# Point mutations in a minibinder against a MarR family regulator

The target was a DNA-binding MarR family transcriptional regulator from Lewinellaceae: MKNEDFGRNGIISDDQFRDLRFNILHSCSWINNSMRQFLLPHGVTPKQYNILRILNDRSPDSLSIQEIRDMLADKMSDASRLVDRLEKKNLISKFPSDHDKRSNRATITTQGRSLLSAINRNRRQLDTMISERLSETEIEHLNTLLDRLK

The starting design was a 78-residue minibinder: SSKSEMLSAVVAAGRKESPEDERKAKFILEQVHKEDPGIEKMSIQEVVKIVLDAISKNPDEEVDDLIMMVYNAIKKAQ

A model of the two together, with the target as the first chain:
């Protein structure tokens, strides 16, 4: 089958660096689509879920909107809008800083923590998509290699 | 209505607005249908309206938020 001879994405390449860039981008797309589908019945988008995880990791401390923005992988995201959406869903609490009334801060709510717990109980579906393709040793090695590229 | 008929109607309605709206409408319906195949029991006209209203009324929203809006509207309509 000629596509099987063209490398992982059906493209023949002598250029290992181009193949790596291409494979990373395609893998990111695959993961993002998987996350979207997994999260859809839980009622949050991938970006909203990431904010909840960030706030949960820092709980009971609050974070400013700017701190949240700085921690997002996509720096072009509208963190203020994402936080407003989560507040409307009662998954976070947003309030002005005691020391700077112009600075809004956010914390995760009990409802937000409950949602993360429900998502975590179902996380095996996502893990299986990777573990059925890669061994534990390969995953550890891949994580190490990807860390060196950051 | 079948997935194919519903998809065709949504795509055609999006195409009337723009090539971008066509692509958005197609992608949104595919994602929502994958999660809730029960939308096939709804009228095509109702599904088209929900998808295109989400797109037209939310020009600055990212596609993931549009998908969630459509999914929630469809669940509510059922």
């Amino acid at each position: 089958m000629k596509n099987e001879d063209f490398g992982r994405n059906g493209i023949i390449s002598d250029d290992q660096f181009r193949d790596l860039r291409f494979n990373i981008l395609h893998s990111c797309s695959w993961i993002n689509n998987s996350m979207r589908q997994f999260l859809l019945p839980h009622g949050v988008t991938p970006k909203q879920y990431n904010i909840l995880r960030i706030l949960n990791d820092r709980s009971p401390d609050s974070l400013s909107i700017q701190e949240i923005r700085d921690m997002l992988a996509d720096k072009m995201s509208d963190a203020s809008r994402l936080v407003d959406r989560l507040e409307k869903k009662n998954l976070i609490s947003k309030f002005p800083s005691d020391h700077d009334k112009r600075s809004n801060r956010a914390t995760i709510t009990t409802q937000g923590r409950s949602l993360l717990s429900a998502i975590n109980r179902n996380r095996r579906q996502l893990d299986t998509m990777i573990s059925e393709r890669l061994s534990e040793t390969e995953i550890e090695h891949l994580n190490t290699l990807l860390d060196r590229l950051k | 209505s079948s997935k194919s008929e519903m998809l065709s109607a949504v795509v055609a309605a999006g195409r009337k607005e723009s090539p971008e709206d066509e692509r958005k409408a197609k992608f949104i319906l595919e994602q929502v249908h994958k999660e809730d195949p029960g939308i096939e029991k709804m009228s095509i006209q109702e599904v088209v309206k929900i998808v295109l209203d989400a797109i037209s009324k939310n020009p600055d929203e990212e596609v993931d938020d549009l998908i969630m809006m459509v999914y929630n509207a469809i669940k509510k309509a059922q």

The target site centred on a nonpolar patch formed by Leu40, Pro41 and the loop from Gly43 to Thr45. Around it lay the polar Gln37 and Gln48 and the basic Arg36, Lys47, Arg81, Arg85 and Lys89. The binder faced this surface with helix 2, helix 5 and the loop preceding helix 5.

All structures were computed, and every effect came from comparing predicted interfaces rather than from measurement. Each mutation was made in the best binder so far, called the reference.

## Trial 1: glutamate 35 to glutamine

Glu35, in binder helix 2, rested against target Leu40 and Pro41. With glutamine in its place, the modelled interface improved greatly, and the variant became the reference. Gln35 kept that packing and added a backbone hydrogen bond with target Gln37. Glutamine has the same reach without the charge, which probably made it less costly to bury beside nonpolar residues.

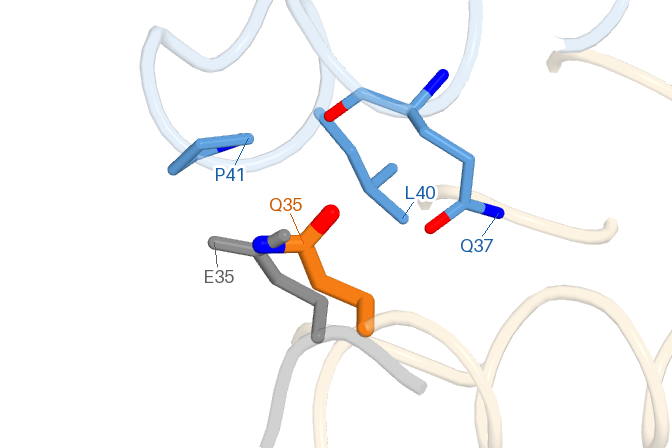
Glutamate 35 to glutamine, with the old side chain in gray, the new one in orange, and target Gln37, Leu40 and Pro41 in blue. In every panel, a dashed line is a polar contact in that particular model; the text follows the consensus of the predictions, so the two can differ.

## Trial 2: aspartate 64 to alanine

Asp64, in binder helix 5, formed a salt bridge with target Arg36 and touched Thr45. Alanine was strongly disfavored by the calculation. The variant could not be placed reliably on the target, suggesting that the carboxylate had helped to anchor the binder.

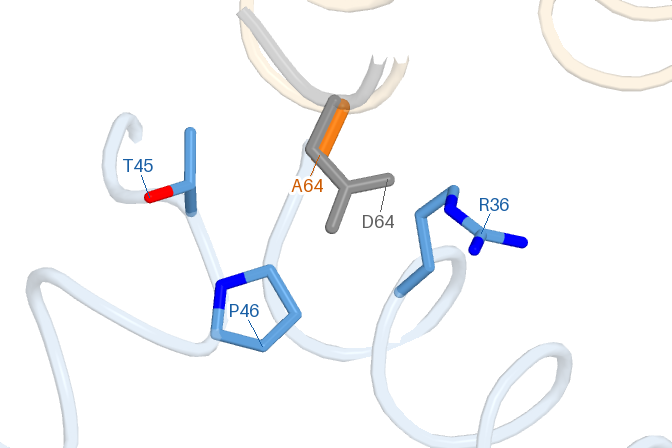
Aspartate 64 to alanine, laid onto the reference pose beside target Arg36, Thr45 and Pro46.

## Trial 3: methionine 68 to valine

Met68, in binder helix 5, lay across target Leu40, Gly43 and Val44. Computed binding went up with valine, and the mutation was carried forward. Val68 still met Leu40 and Gly43, although its contact with Val44 lapsed, as did a hydrogen bond that binder Gln31 had made to target Arg36 in the reference. A compact, less flexible hydrophobic group may have fitted better against the target loop.

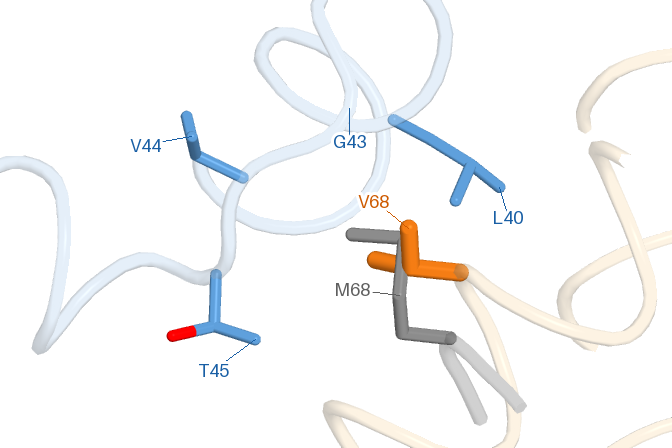
Methionine 68 to valine, with target Leu40, Gly43, Val44 and Thr45.

## Trial 4: glutamine 35 to aspartate

Binder Gln35 had a backbone hydrogen bond with target Gln37 and packed against Leu40 and Pro41. The aspartate variant was predicted to bind much more weakly. Asp35 retained only the Leu40 contact. It was probably too short to cover the patch, and it brought back the negative charge removed in trial 1.

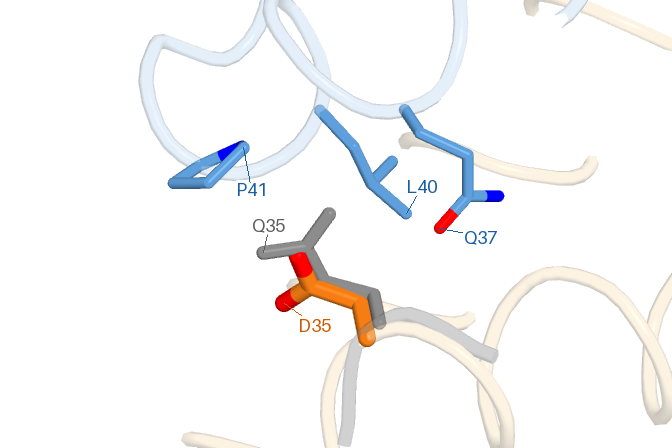
Glutamine 35 to aspartate, near target Gln37, Leu40 and Pro41.

## Trial 5: tyrosine 71 to isoleucine

Tyr71, in binder helix 5, covered target Leu40 and Pro41. The predicted effect of isoleucine was strongly negative, and no dependable binding arrangement emerged. A branched aliphatic group apparently could not replace the broad, flat ring, a shape that often packs well against proline and leucine.

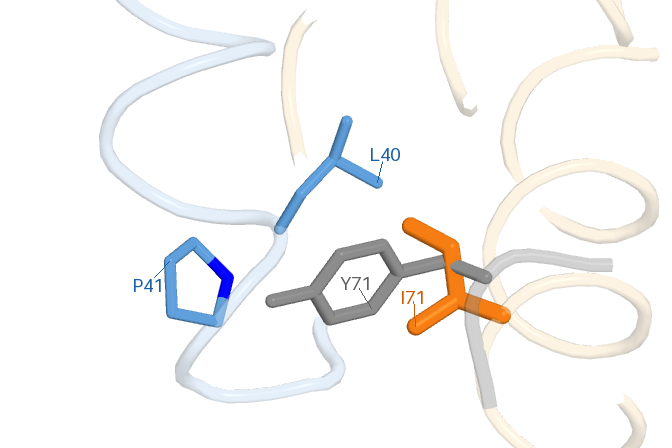
Tyrosine 71 to isoleucine, with target Leu40 and Pro41.

## Trial 6: aspartate 64 to glutamine

Binder Asp64, paired with target Arg36 and touching Thr45, was exchanged for a longer, neutral amide. The modelled interface deteriorated sharply. Gln64 touched both residues and hydrogen-bonded to Arg36, but the salt bridge was gone, and binder Phe27 lost its packing against that arginine. A neutral hydrogen bond seemed a poor substitute for the charge pair.

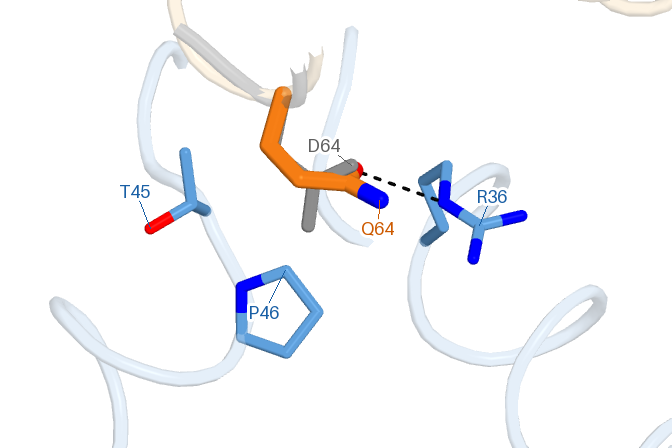
Aspartate 64 to glutamine, beside target Arg36, Thr45 and Pro46.

## Trial 7: isoleucine 67 to glutamate

In the reference, Ile67 of binder helix 5 sat against target Leu40. Computed binding went down steeply with glutamate. Glu67 still reached Leu40 and added packing and a salt bridge with target Arg36, while binder Asp65 paired with target Lys89. However, binder Gln31 came away from Arg36, and binder Glu61 lost its salt bridge to target Arg81. The cost of burying a charge beside Leu40 probably outweighed the new ion pairs.

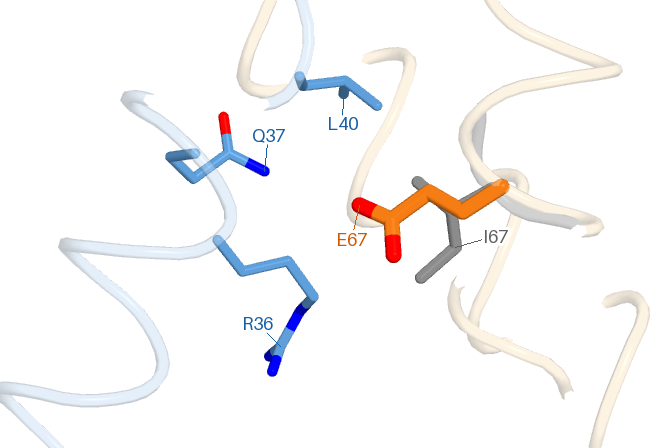
Isoleucine 67 to glutamate, with target Arg36, Gln37 and Leu40.

## Trial 8: glutamine 35 to lysine

This mutation put a positive charge where binder Gln35 met target Gln37, Leu40 and Pro41. It was disfavored by the calculation. Lys35 preserved those contacts and added a hydrogen bond to the Gln37 backbone. Elsewhere, binder Gln31 gained a hydrogen bond to target Asn33, and binder Glu61 separated from target Arg81. That loss, or placing a cation against an already basic site, may have offset the gains.

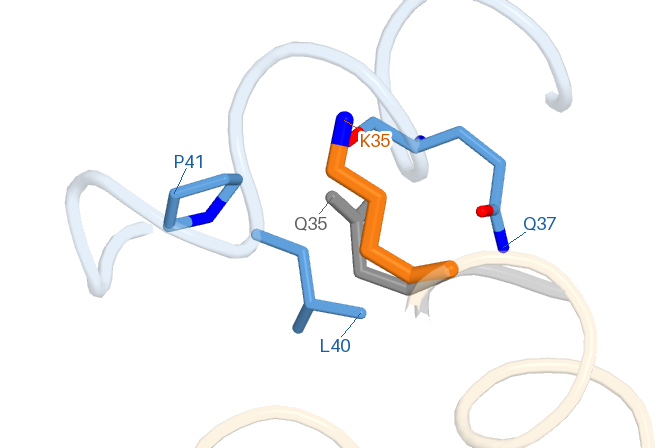
Glutamine 35 to lysine, alongside target Gln37, Leu40 and Pro41.

## Trial 9: glutamine 31 to aspartate

Gln31, in binder helix 2, leaned on target Arg36 and made side-chain and backbone hydrogen bonds with Gln37. The aspartate variant was predicted to bind more weakly. Asp31 kept these interactions and even added a salt bridge to Arg36, so the contacts did not explain the result.

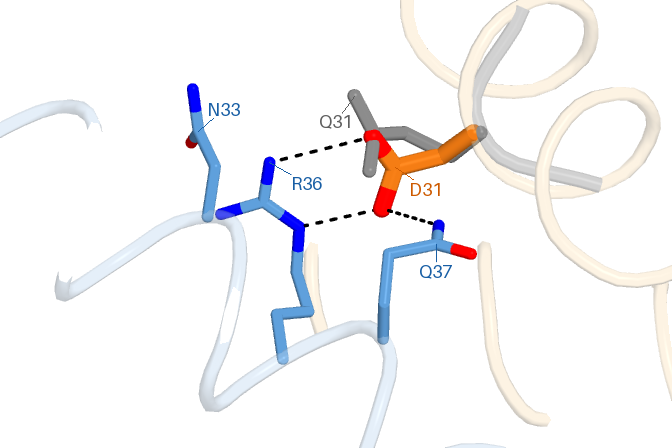
Glutamine 31 to aspartate, with target Asn33, Arg36 and Gln37.

## Trial 10: glutamine 31 to isoleucine

The same binder glutamine, adjoining target Arg36 and Gln37, was replaced by a nonpolar residue. The predicted effect was negative. Ile31 held only the backbone hydrogen bond with Gln37. Together with the aspartate result, this suggested that both the length and the amide of glutamine mattered here.

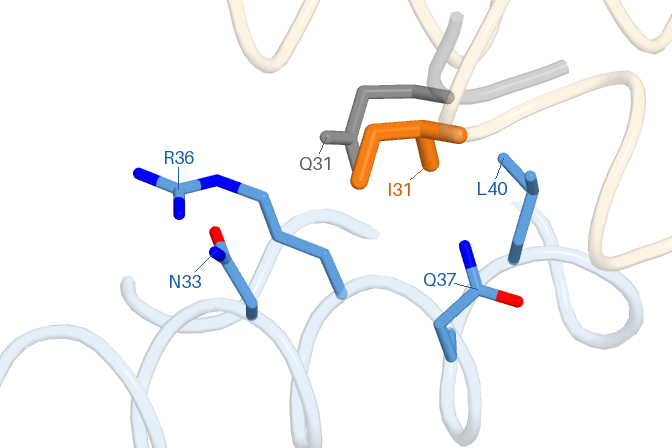
Glutamine 31 to isoleucine, near target Asn33, Arg36, Gln37 and Leu40.

## Trial 11: aspartate 60 to glutamate

Asp60, in the binder loop, had a backbone hydrogen bond with target Arg81. Lengthening it to glutamate left computed binding essentially unchanged, and the reference was retained. Glu60 made the same bond, which presumably depended little on side-chain length.

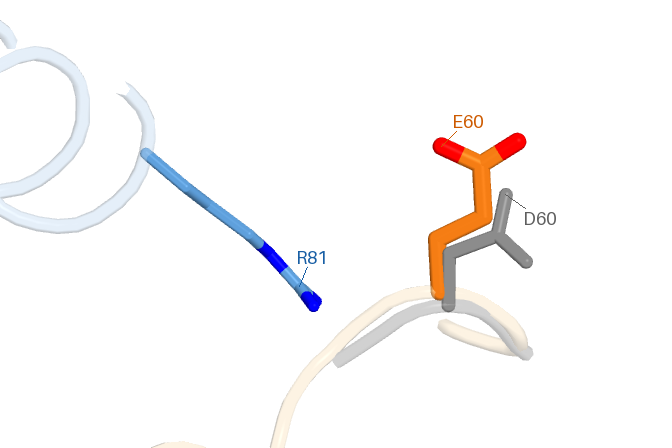
Aspartate 60 to glutamate, beside target Arg81.

## Trial 12: tyrosine 71 to leucine

Leucine replaced the ring of binder Tyr71, which lay over target Leu40 and Pro41. The calculation strongly disfavored it, and the binder's position on the target became uncertain. Leucine suits helices better than isoleucine does, so their shared outcome pointed to the missing ring more than to helix stability.

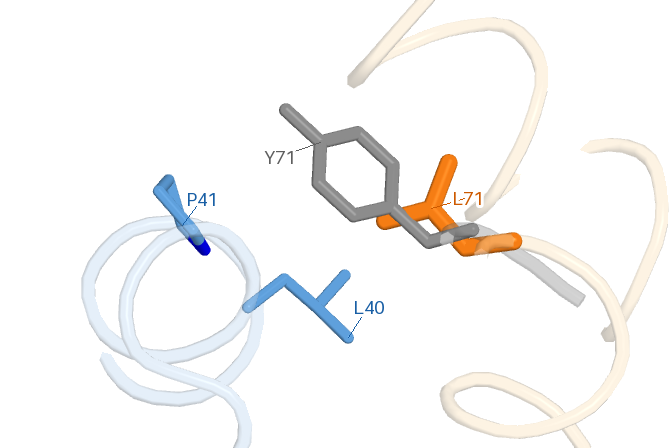
Tyrosine 71 to leucine, with target Leu40 and Pro41.

## Trial 13: valine 68 to asparagine

Binder Val68 contacted target Leu40 and Gly43. With asparagine, similar in size but polar, the modelled interface deteriorated. Asn68 touched only Leu40 and made no hydrogen bond to the target. The earlier gain from valine had therefore probably required nonpolar character as well as small size.

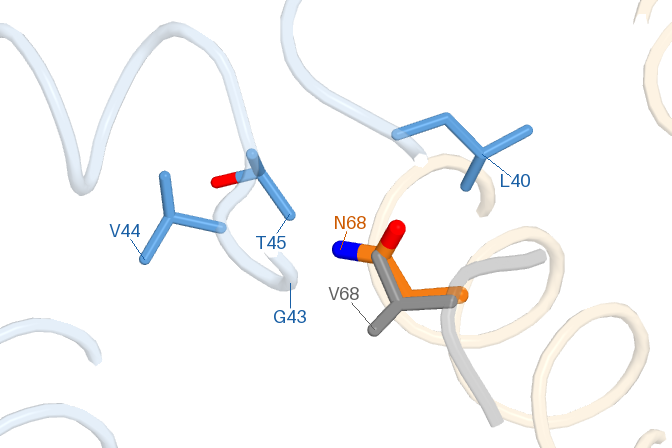
Valine 68 to asparagine, near target Leu40, Gly43, Val44 and Thr45.

## Trial 14: lysine 34 to tyrosine

Lys34, in binder helix 2, lay against target Gln37. The predicted effect of tyrosine was neutral, and the mutation was not kept. Tyr34 made the same contact, while binder Gln31 picked up a hydrogen bond to target Asn33. That such different side chains served equally suggested a tolerant position.

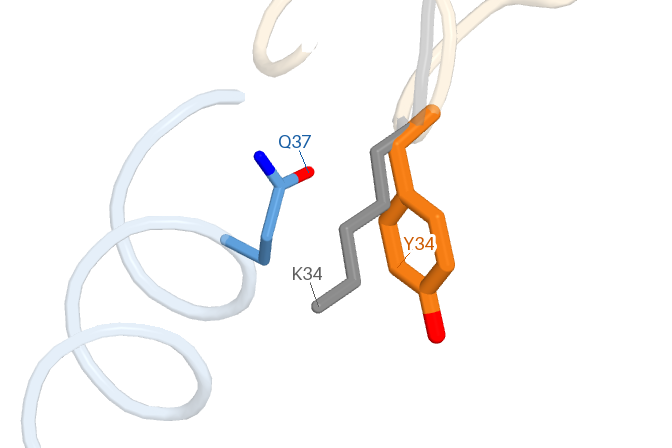
Lysine 34 to tyrosine, next to target Gln37.

## Trial 15: glutamine 35 to arginine

Arginine took the place of binder Gln35 against target Gln37, Leu40 and Pro41. Computed binding went down. Arg35 maintained the existing contacts and also packed against Gln37. Binder Asp65 gained a salt bridge to target Lys89, but binder Glu61 lost its pairing with target Arg81, as it had with lysine. A neutral amide appeared to suit position 35 better than either charge.

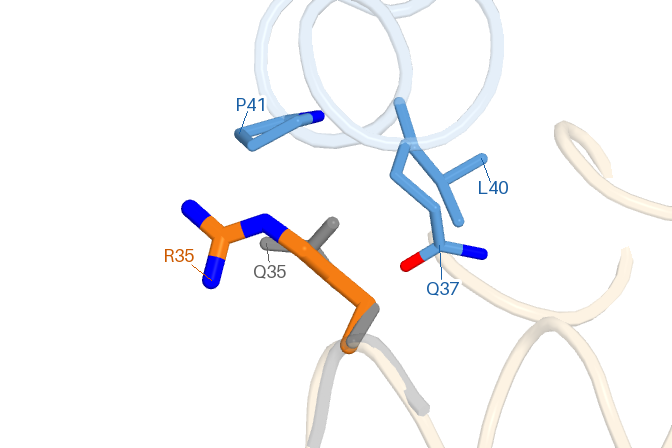
Glutamine 35 to arginine, with target Gln37, Leu40 and Pro41.

## Trial 16: aspartate 65 to glutamate

Asp65, in binder helix 5, was hydrogen-bonded to target Gln48. The glutamate variant was predicted to bind more tightly and became the reference. Glu65 kept that bond, packed against target Arg85, and formed salt bridges with Arg85 and Lys89. Binder Asp64 also gained packing against target Arg36, although binder Glu61 lost its bridge to target Arg81. The extra methylene probably brought the carboxylate within better reach of the basic residues.

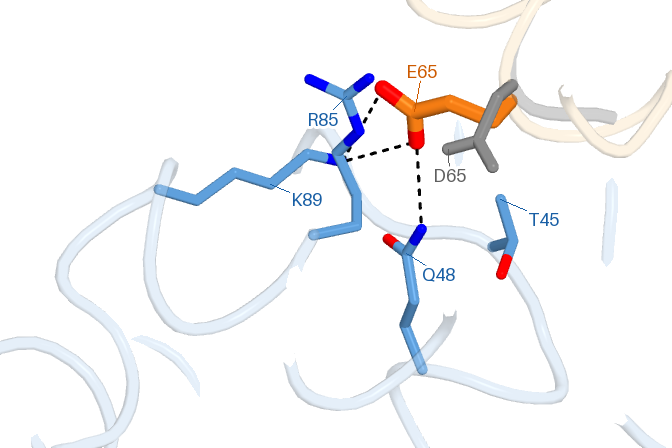
Aspartate 65 to glutamate, among target Thr45, Gln48, Arg85 and Lys89.

## Trial 17: aspartate 64 to tryptophan

Binder Asp64 now packed against target Arg36 and Thr45 while holding its salt bridge to the arginine. With tryptophan, the modelled interface deteriorated severely. Trp64 lay against target Arg36 and Gln37. Binder Phe27 and Gln31 both lost their packing with Arg36, and Gln31 also lost its backbone hydrogen bond with Gln37. New contacts from binder Glu61 to target Arg81 and from binder Glu65 to target Thr45 did not compensate. As with alanine and glutamine, the missing charge was the likely cause, perhaps compounded here by bulk.

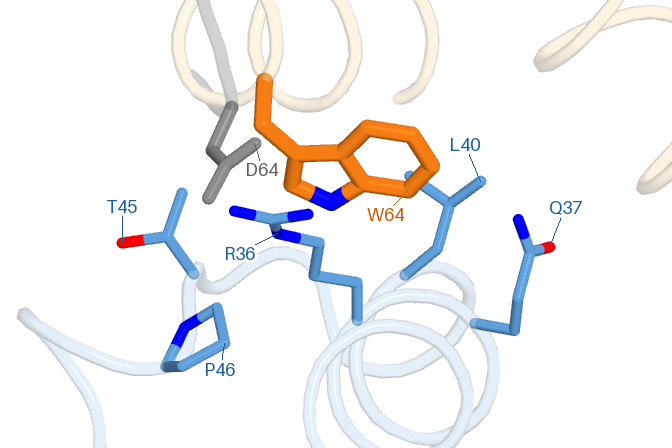
Aspartate 64 to tryptophan, with target Arg36, Gln37, Leu40, Thr45 and Pro46.

## Trial 18: aspartate 60 to methionine

In this reference, binder Asp60 engaged target Arg81 through packing, a salt bridge and a backbone hydrogen bond. Computed binding stayed about level with methionine, so aspartate remained. Met60 kept only the packing. The polar contacts had apparently contributed little, as is common where water competes for them.

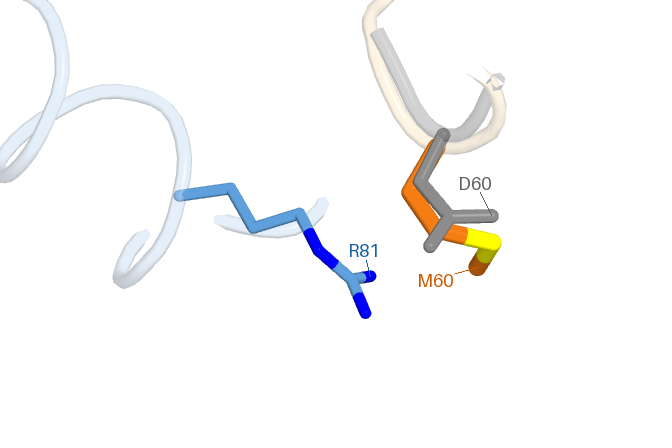
Aspartate 60 to methionine, beside target Arg81.

## Trial 19: tyrosine 71 to phenylalanine

This mutation removed the hydroxyl from binder Tyr71, which rested on target Leu40 and Pro41. The calculation showed no clear preference, and the reference stood. Phe71 contacted Leu40 but no longer Pro41. Set against the aliphatic variants, this implied that the aromatic ring mattered more than the hydroxyl or the proline contact.

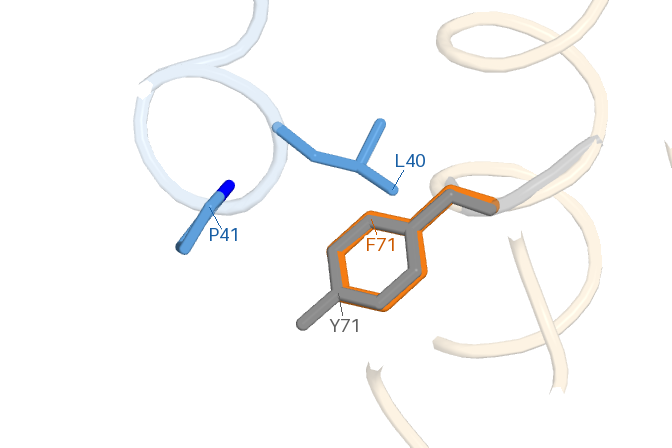
Tyrosine 71 to phenylalanine, with target Leu40 and Pro41.

## The resulting design

The best design combined glutamate 35 to glutamine, methionine 68 to valine and aspartate 65 to glutamate. Its interface was modelled with confidence, and it was predicted to bind much more tightly than the starting design.

Its sequence was: SSKSEMLSAVVAAGRKESPEDERKAKFILEQVHKQDPGIEKMSIQEVVKIVLDAISKNPDEEVDELIVMVYNAIKKAQ

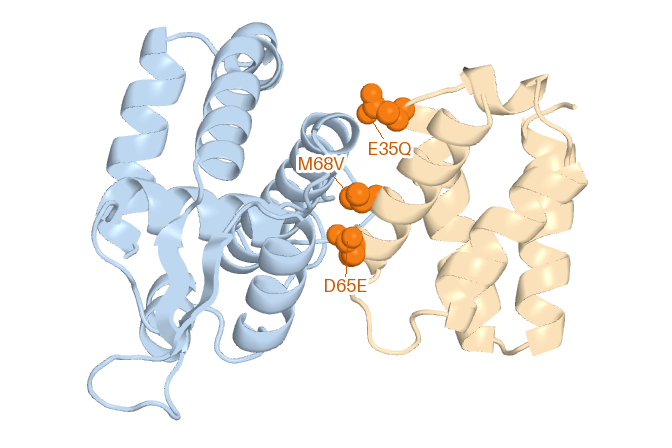
The whole final complex, with the target in pale blue, the binder in pale orange, and the side chains that differ from the start as orange spheres.

## What this target wants from a binder

Over the target's Leu40 patch, the predictions favored uncharged binder residues: an aromatic ring at 71, a compact hydrophobic side chain at 68, isoleucine at 67 and glutamine at 35. Toward the basic surroundings they favored well-placed acids, with binder Asp64 pairing with target Arg36 and binder Glu65 reaching target Arg85 and Lys89. Glutamine was preferred at binder position 31, next to target Arg36 and Gln37, whereas binder positions 34 and 60 tolerated the replacements tried.

The largest predicted penalties came from removing the acid at 64, losing the ring at 71, or placing an acid at 35 or 67. Basic residues at 35, asparagine at 68, and aspartate or isoleucine at 31 were also disfavored. An added salt bridge was no guarantee of a computed gain: it accompanied an improvement at 65, where an existing acid was lengthened, but not at 31 or 67, where an acid replaced a neutral residue.